Substitutions in a minibinder against a bacterial MoaD/ThiS family protein

The target is a bacterial MoaD/ThiS family protein: MPEPQAAPTIAVRLTLFADLRRFESKGSNGPRTFAMSPGATVADLVAEAGVSPTEDVTVGLNGERATLDTALSEGDDVVLFSQMEGG

The starting minibinder is: MSPAERKELRRKGERLFAEIRRELERRIPKFPGVTFKVALLFDGDLAIILLQAEKDGRPRALNRNLRSAELTDKVMREMIRRFIEKVKELQ

Structure prediction before any mutation:
């Protein structure tokens, strides 16, 4: 019998800027790659990365402003930053 | 904003960003222990450019929100100069 196959996943990159860096592993400064289920959203990625759901984050997806409800695709580049800049 | 204006914003933003990234890739390695990251995104009539450097867990950042008219070589040179000044503070 063949071994069970892993469910398909998509690869997504995530970069945290500004004070969101506090949610990254020590010693890391580059984008992190996540394996997500097809149909996962930016909100799912934020949770997977360990960023608190209470953070007021701004989302960039492939160079465009996006929202937490936006669905992810294979090879997506996601950038998160805080809207504390005007403060 | 018309489709043509949106296209022009993107063209200017992508060009400026590529030049900033290229110059920082050339200059930042001259500073021991410094890493950097950069991003560009578009939001309405703004190009948002995020620059961040780090040494030993100490960050420095320069972020700008720029309308199409502000995406100029003068602003680009100012951003690079200011960011390098921040990188020097990490030494």
């Amino acid at each position: 019998m063949p071994e069970p196959q892993a469910a398909p996943t998509i690869a997504v990159r995530l970069t945290l800027f500004a004070d969101l860096r506090r949610f990254e592993s020590k010693g890391s400064n580059g984008p992190r790659t996540f394996a997500m289920s097809p149909g996962a959203t930016v909100a799912d990625l934020v949770a997977e990365a360990g960023v608190s759901p209470t953070e007021d984050v701004t989302v960039g997806l492939n160079g465009e402003r996006a929202t937490l409800d936006t669905a992810l695709s294979e090879g997506d580049d996601v950038v998160l930053f805080s809207q504390m800049e005007g403060g | 904003m018309s489709p043509a204006e949106r296209k022009e914003l993107r063209r200017k933003g992508e060009r400026l960003f590529a030049e900033i990234r290229r110059e920082l890739e050339r200059r930042i390695p001259k500073f021991p222990g410094v890493t950097f990251k950069v991003a560009l995104l578009f939001d309405g009539d703004l190009a948002i450019i995020l620059l961040q450097a780090e040494k030993d867990g100490r960050p420095r950042a320069l972020n700008r929100n720029l309308r199409s008219a502000e995406l100029t070589d003068k602003v680009m040179r100012e951003m690079i100069r200011r960011f390098i000044e921040k990188v020097k503070e990490l030494q």

Every structure here is predicted, and every outcome comes from comparing those computed interfaces, with nothing measured.

Our first trial is K37Q, on the binder's first strand, where Lys37 lies against the target's Thr15 and Phe17 and hydrogen-bonds to its Leu16 backbone. The variant far outperforms the start in silico and becomes the running best. Gln37 keeps Thr15 and Phe17, adds target Asn29 and Gly30, and bonds to the Asn29 backbone, while binder Gln52 takes over the Leu16 bond and reaches target Arg21. Lysine's length or positive charge may fit poorly here.

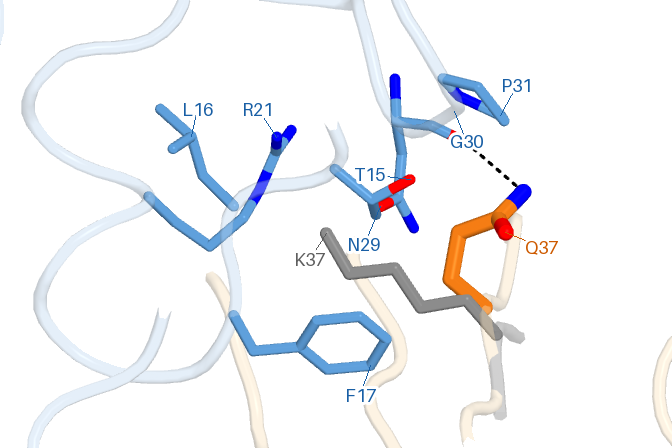
K37Q near target Thr15, Phe17 and Asn29, with the old side chain gray, the new one orange and target residues blue. The close-ups each come from a single predicted structure, whose polar contacts are dashed; some don't hold up in repeat predictions, and the text doesn't count them.

Next comes A53R, at a second-strand alanine that only grazes target Asn29. This is a far poorer predicted binder than the running best. It cannot be placed reliably on the target, so no contacts explain the loss, though arginine may simply be too large.

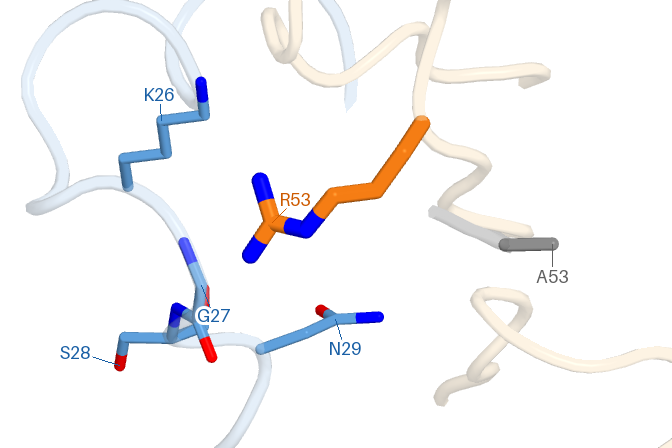
A53R overlaid on the earlier design's pose, near target Lys26 through Asn29.

The third trial pairs D43R with A53G. Asp43, on the first strand, forms a salt bridge with target Arg65, while Ala53 skims target Asn29. The pair underperforms badly in silico. Arg43 puts a positive charge beside Arg65, and binder Leu41 loses that arginine. Gly53 makes no lasting contact, and binder Asn63 gains a hydrogen bond to target Glu85. Repulsion is a likely cause, but the glycine could contribute.

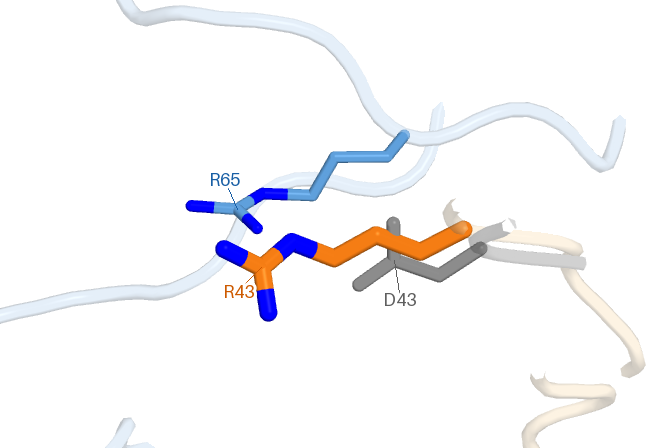
D43R beside target Arg65.

Now take L41S with F42N. On the first strand, Leu41 rests against target Gly63, Glu64, Arg65 and Phe81, and Phe42 pairs backbone to backbone with Gly63 and Arg65. The result is a much poorer predicted binder with no dependable placement. Two polar replacements may unsettle this stretch of strand, though we cannot separate their effects.

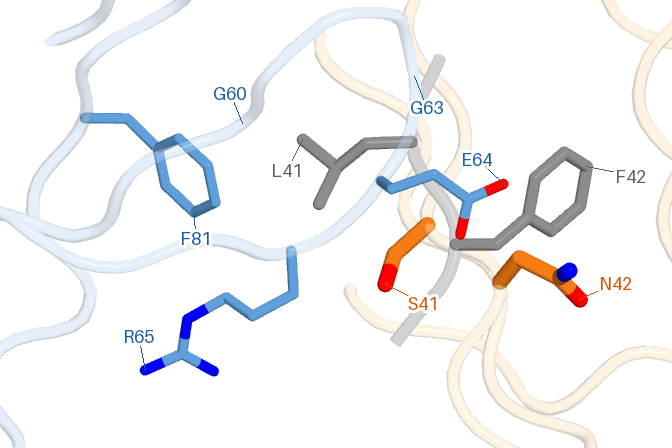
L41S and F42N overlaid on the earlier design's pose, near target Gly63, Arg65 and Phe81.

L41Y replaces that same leucine, between target Arg65 and Phe81, with an aromatic residue. In silico, it underperforms by a wide margin. Tyr41 keeps the leucine's neighbours, but binder Ile48 comes away from target Phe81, and binder Pro59 from target Arg21. The ring may be wedging the surfaces apart.

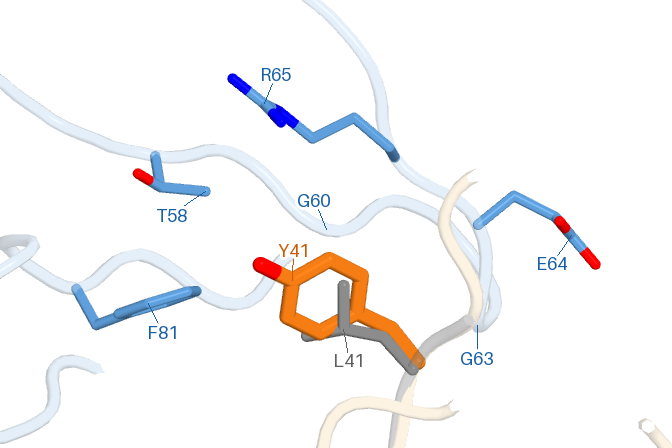
L41Y among target Gly60, Glu64, Arg65 and Phe81.

D43Q puts a neutral amide in place of the aspartate paired with target Arg65. We get a far poorer predicted binder. Gln43 still touches Arg65 and hydrogen-bonds to it, but the salt bridge is gone, as is binder Pro59's contact with target Arg21. A hydrogen bond apparently cannot replace the charge.

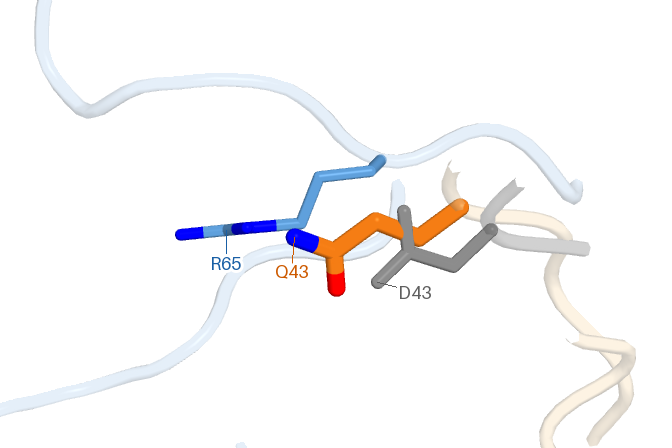
D43Q beside target Arg65.

The next trial combines Q37V and L50W. Gln37 touches target Thr15, Phe17, Asn29 and Gly30, and Leu50, on the second strand, sits against target Phe17 and Phe81. Together they underperform heavily in silico, leaving the binder's position uncertain. Tryptophan may crowd the two rings, but the valine could share the blame.

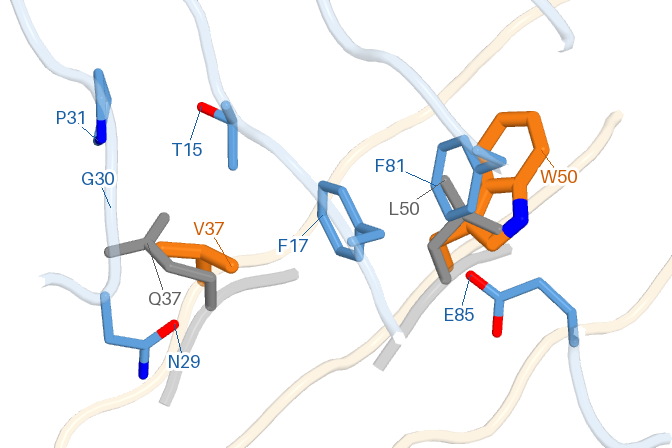
Q37V and L50W near target Thr15, Phe17, Asn29 and Phe81.

With L41V, we shorten the leucine that meets target Gly63, Glu64, Arg65 and Phe81. This is a better predicted binder, and it joins K37Q in the running best. Val41 settles against target Gly60, Glu64 and Arg65. Valine favors strands, and its compact shape probably suits a patch where glycines leave the target's backbone exposed.

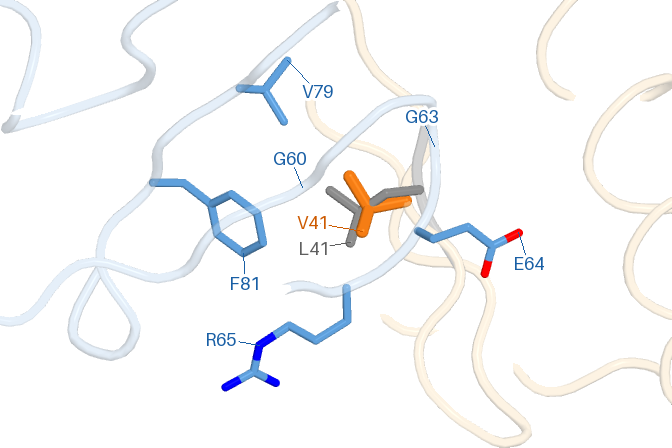
L41V among target Gly60, Glu64, Arg65 and Phe81.

Then come Q37E and V38A. In the running best, Gln37 touches target Thr15, Phe17 and Gly30, while its neighbour Val38 only brushes Phe17. The variant performs about the same in silico, so neither substitution is kept. Glu37 retains Phe17 and Gly30, and Ala38 stays marginal, suggesting that the Thr15 contact is dispensable.

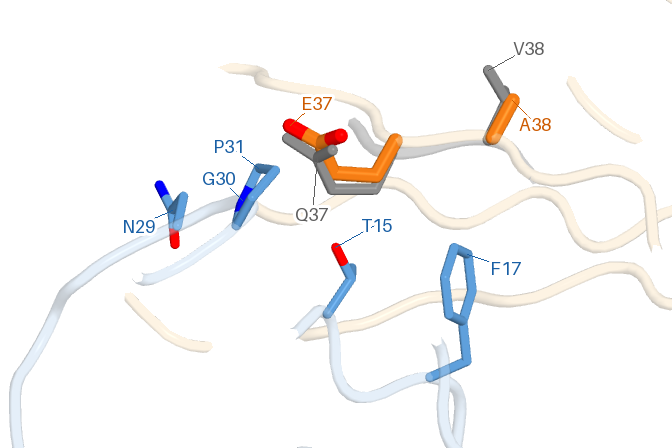
Q37E and V38A near target Thr15, Phe17 and Gly30.

E54D shortens the second-strand glutamate that forms a salt bridge with target Arg21. Predicted binding hardly changes. Asp54 preserves the bridge and also touches target Asn29, so either acid seems to serve.

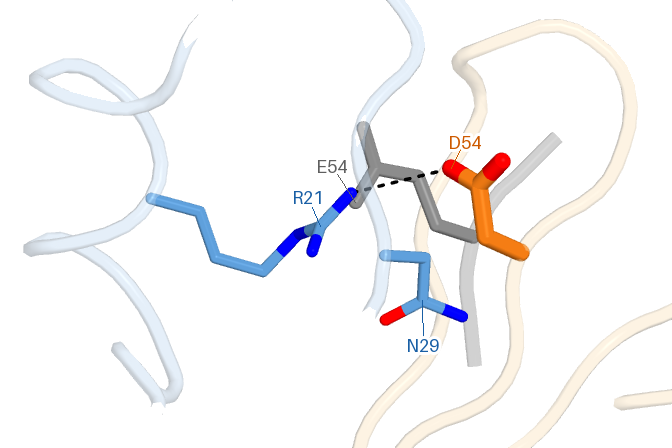
E54D near target Arg21 and Asn29.

In D43L, the aspartate facing target Arg65 gives way to a hydrocarbon of similar shape. It greatly underperforms the running best in silico. Leu43 still leans on Arg65 but cannot form a salt bridge, which again points to charge.

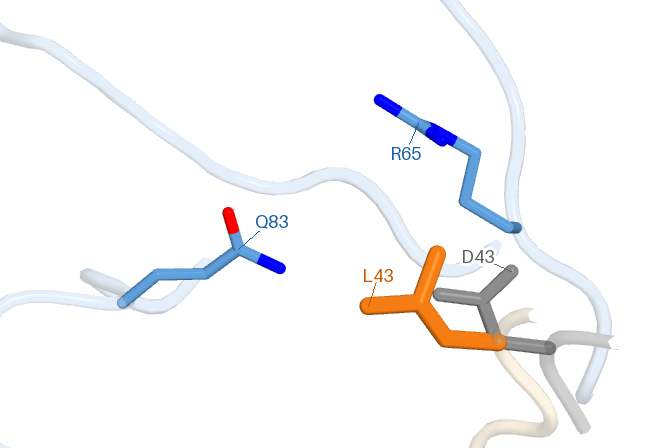
D43L near target Arg65 and Gln83.

Now consider L50K together with E54D, changing the leucine on target Phe17 and Phe81 and the glutamate paired with target Arg21. The combination is a poorer predicted binder. Lys50 touches both rings and Asp54 keeps the bridge, but binder Gln52 loses Arg21. Since E54D alone makes little difference, the likely cost is lysine's charge in a hydrophobic patch.

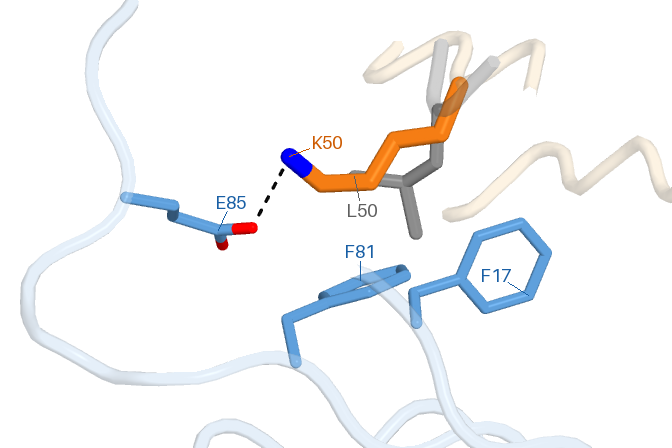
L50K near target Phe17, Phe81 and Glu85.

L16M alters the binder's own Leu16, a first-helix residue with no consistent target contact. The variant is about level with the running best in silico. Met16 also stays off the interface, which probably explains why.

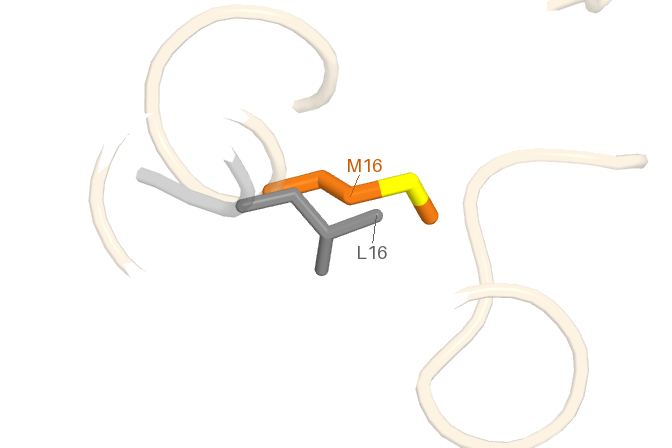
L16M, with no target residue close enough to draw.

Q37A and D56Y come together, trimming the glutamine on target Thr15, Phe17 and Gly30 and replacing a loop aspartate that has no regular target partner. This is a comparable predicted binder. Ala37 touches target Phe17 and Asn29, and Tyr56 finds no stable contact. Unless the two effects cancel, the glutamine's amide seems unnecessary.

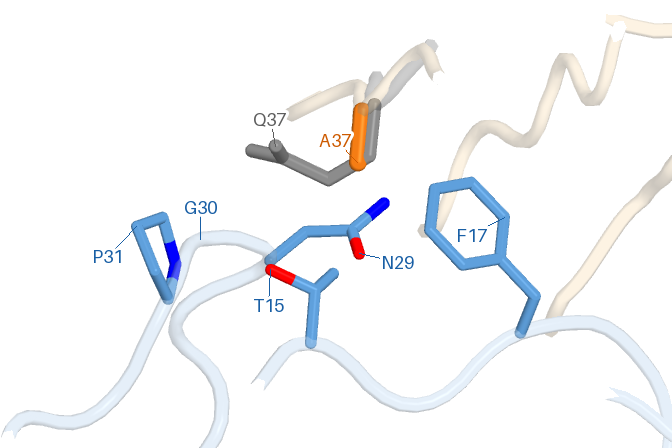
Q37A near target Thr15, Phe17 and Asn29.

D43Y exchanges the acidic partner of target Arg65 for tyrosine. In silico, the variant underperforms sharply. Tyr43 lies against target Thr58 and Arg65 and hydrogen-bonds to the arginine, while binder Val41 loses target Glu64. The added contact apparently cannot make up for the salt bridge.

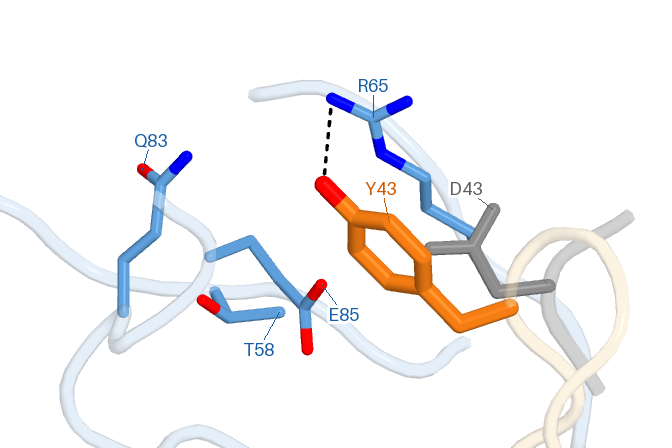
D43Y near target Thr58, Arg65, Gln83 and Glu85.

T35V removes the hydroxyl from a first-strand threonine that hydrogen-bonds to target Asn29. Predicted binding stays about where it is. Val35 rests on Asn29 without the bond, and binder Gln37 loses target Gly30, so neither interaction appears essential.

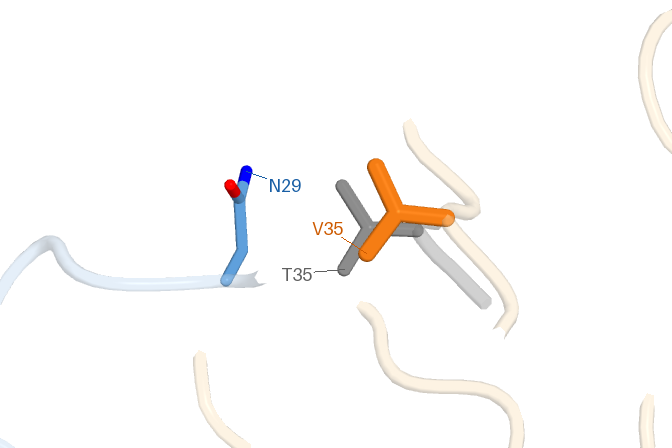
T35V beside target Asn29.

Q37N takes one carbon out of the glutamine touching target Thr15, Phe17 and Gly30. It roughly matches the running best in silico. Asn37 keeps Thr15 and Phe17 and bonds to the backbone of target Asn29. Such tolerance suggests that the gain from K37Q comes mostly from removing lysine.

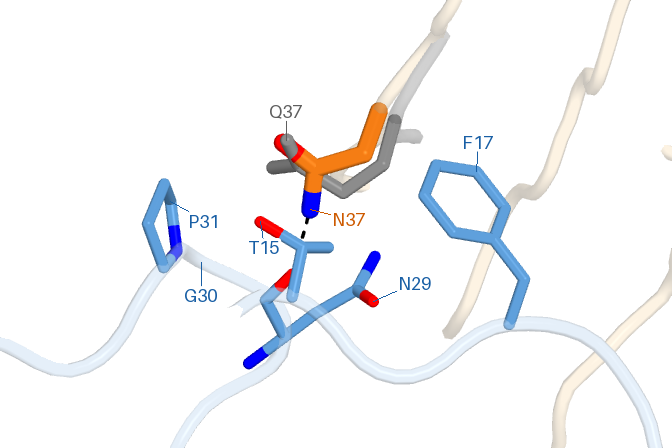
Q37N near target Thr15, Phe17, Asn29 and Gly30.

L50F puts a ring where leucine meets target Phe17 and Phe81. It is a much poorer predicted binder. Phe50 touches both, but binder Ile48 loses Phe81, so the bulkier, stiffer side chain may disturb the packing around it.

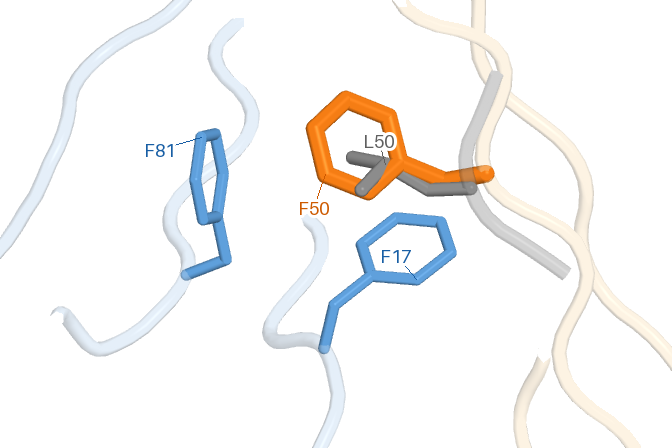
L50F beside target Phe17 and Phe81.

On the third strand we have P59V with N63Q. In the running best, Pro59 has no persistent target contact and Asn63 only just reaches target Glu85. The pair outperforms that design in silico, and both substitutions are kept. Val59 lies against target Arg21. Gln63 hydrogen-bonds to the backbone of target Ser82 and Met84, touches Glu85, and pairs its own backbone with that of Gly86. Nearby, binder Leu62 meets target Gly87, binder Arg64 forms a salt bridge with Glu85, and binder Asn65 bonds to the backbone of target Gln83. Replacing proline may regularize the strand while the longer amide secures the target's tail, but neither substitution is tested alone.

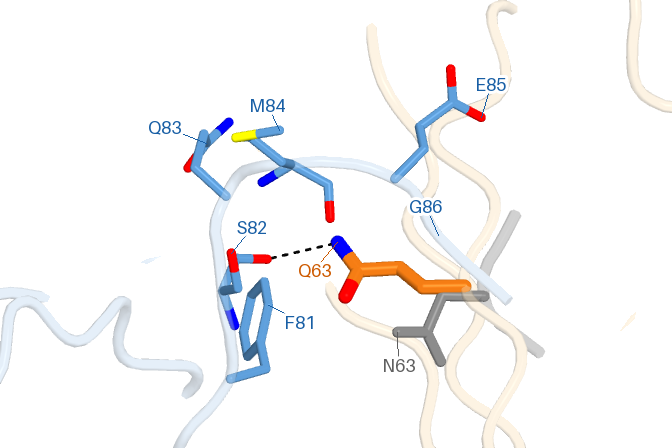
N63Q alongside target Phe81 through Gly86.

The best design overall carries K37Q, L41V, P59V and N63Q, and is a far better predicted binder than the start, with a confidently modelled interface: MSPAERKELRRKGERLFAEIRRELERRIPKFPGVTFQVALVFDGDLAIILLQAEKDGRVRALQRNLRSAELTDKVMREMIRRFIEKVKELQ

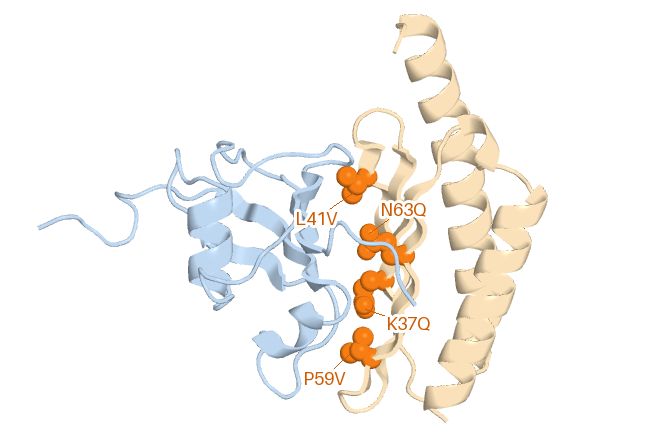
The final complex, with the target pale blue, the binder pale orange and side chains that differ from the start as orange spheres.

So what does this target want? The predictions favor a binder strand that pairs with the backbone of target Gly63 and Arg65 through position 42, flanked by a compact valine at 41 and an aspartate at 43 for Arg65's charge. They favor leucine at binder position 50 against target Phe17 and Phe81, supported by binder Ile48. Either acid serves at binder position 54, opposite target Arg21. Valine at 59 and glutamine at 63 are favored as a pair, with the third strand engaging the target's C-terminal tail.

Binder position 37 accepts several neutral or acidic side chains, and 35 can do without its hydroxyl. The predictions argue against lysine at 37 or 50, aromatic bulk at 41 or 50, arginine at 53, and every tested way of giving up the negative charge at 43.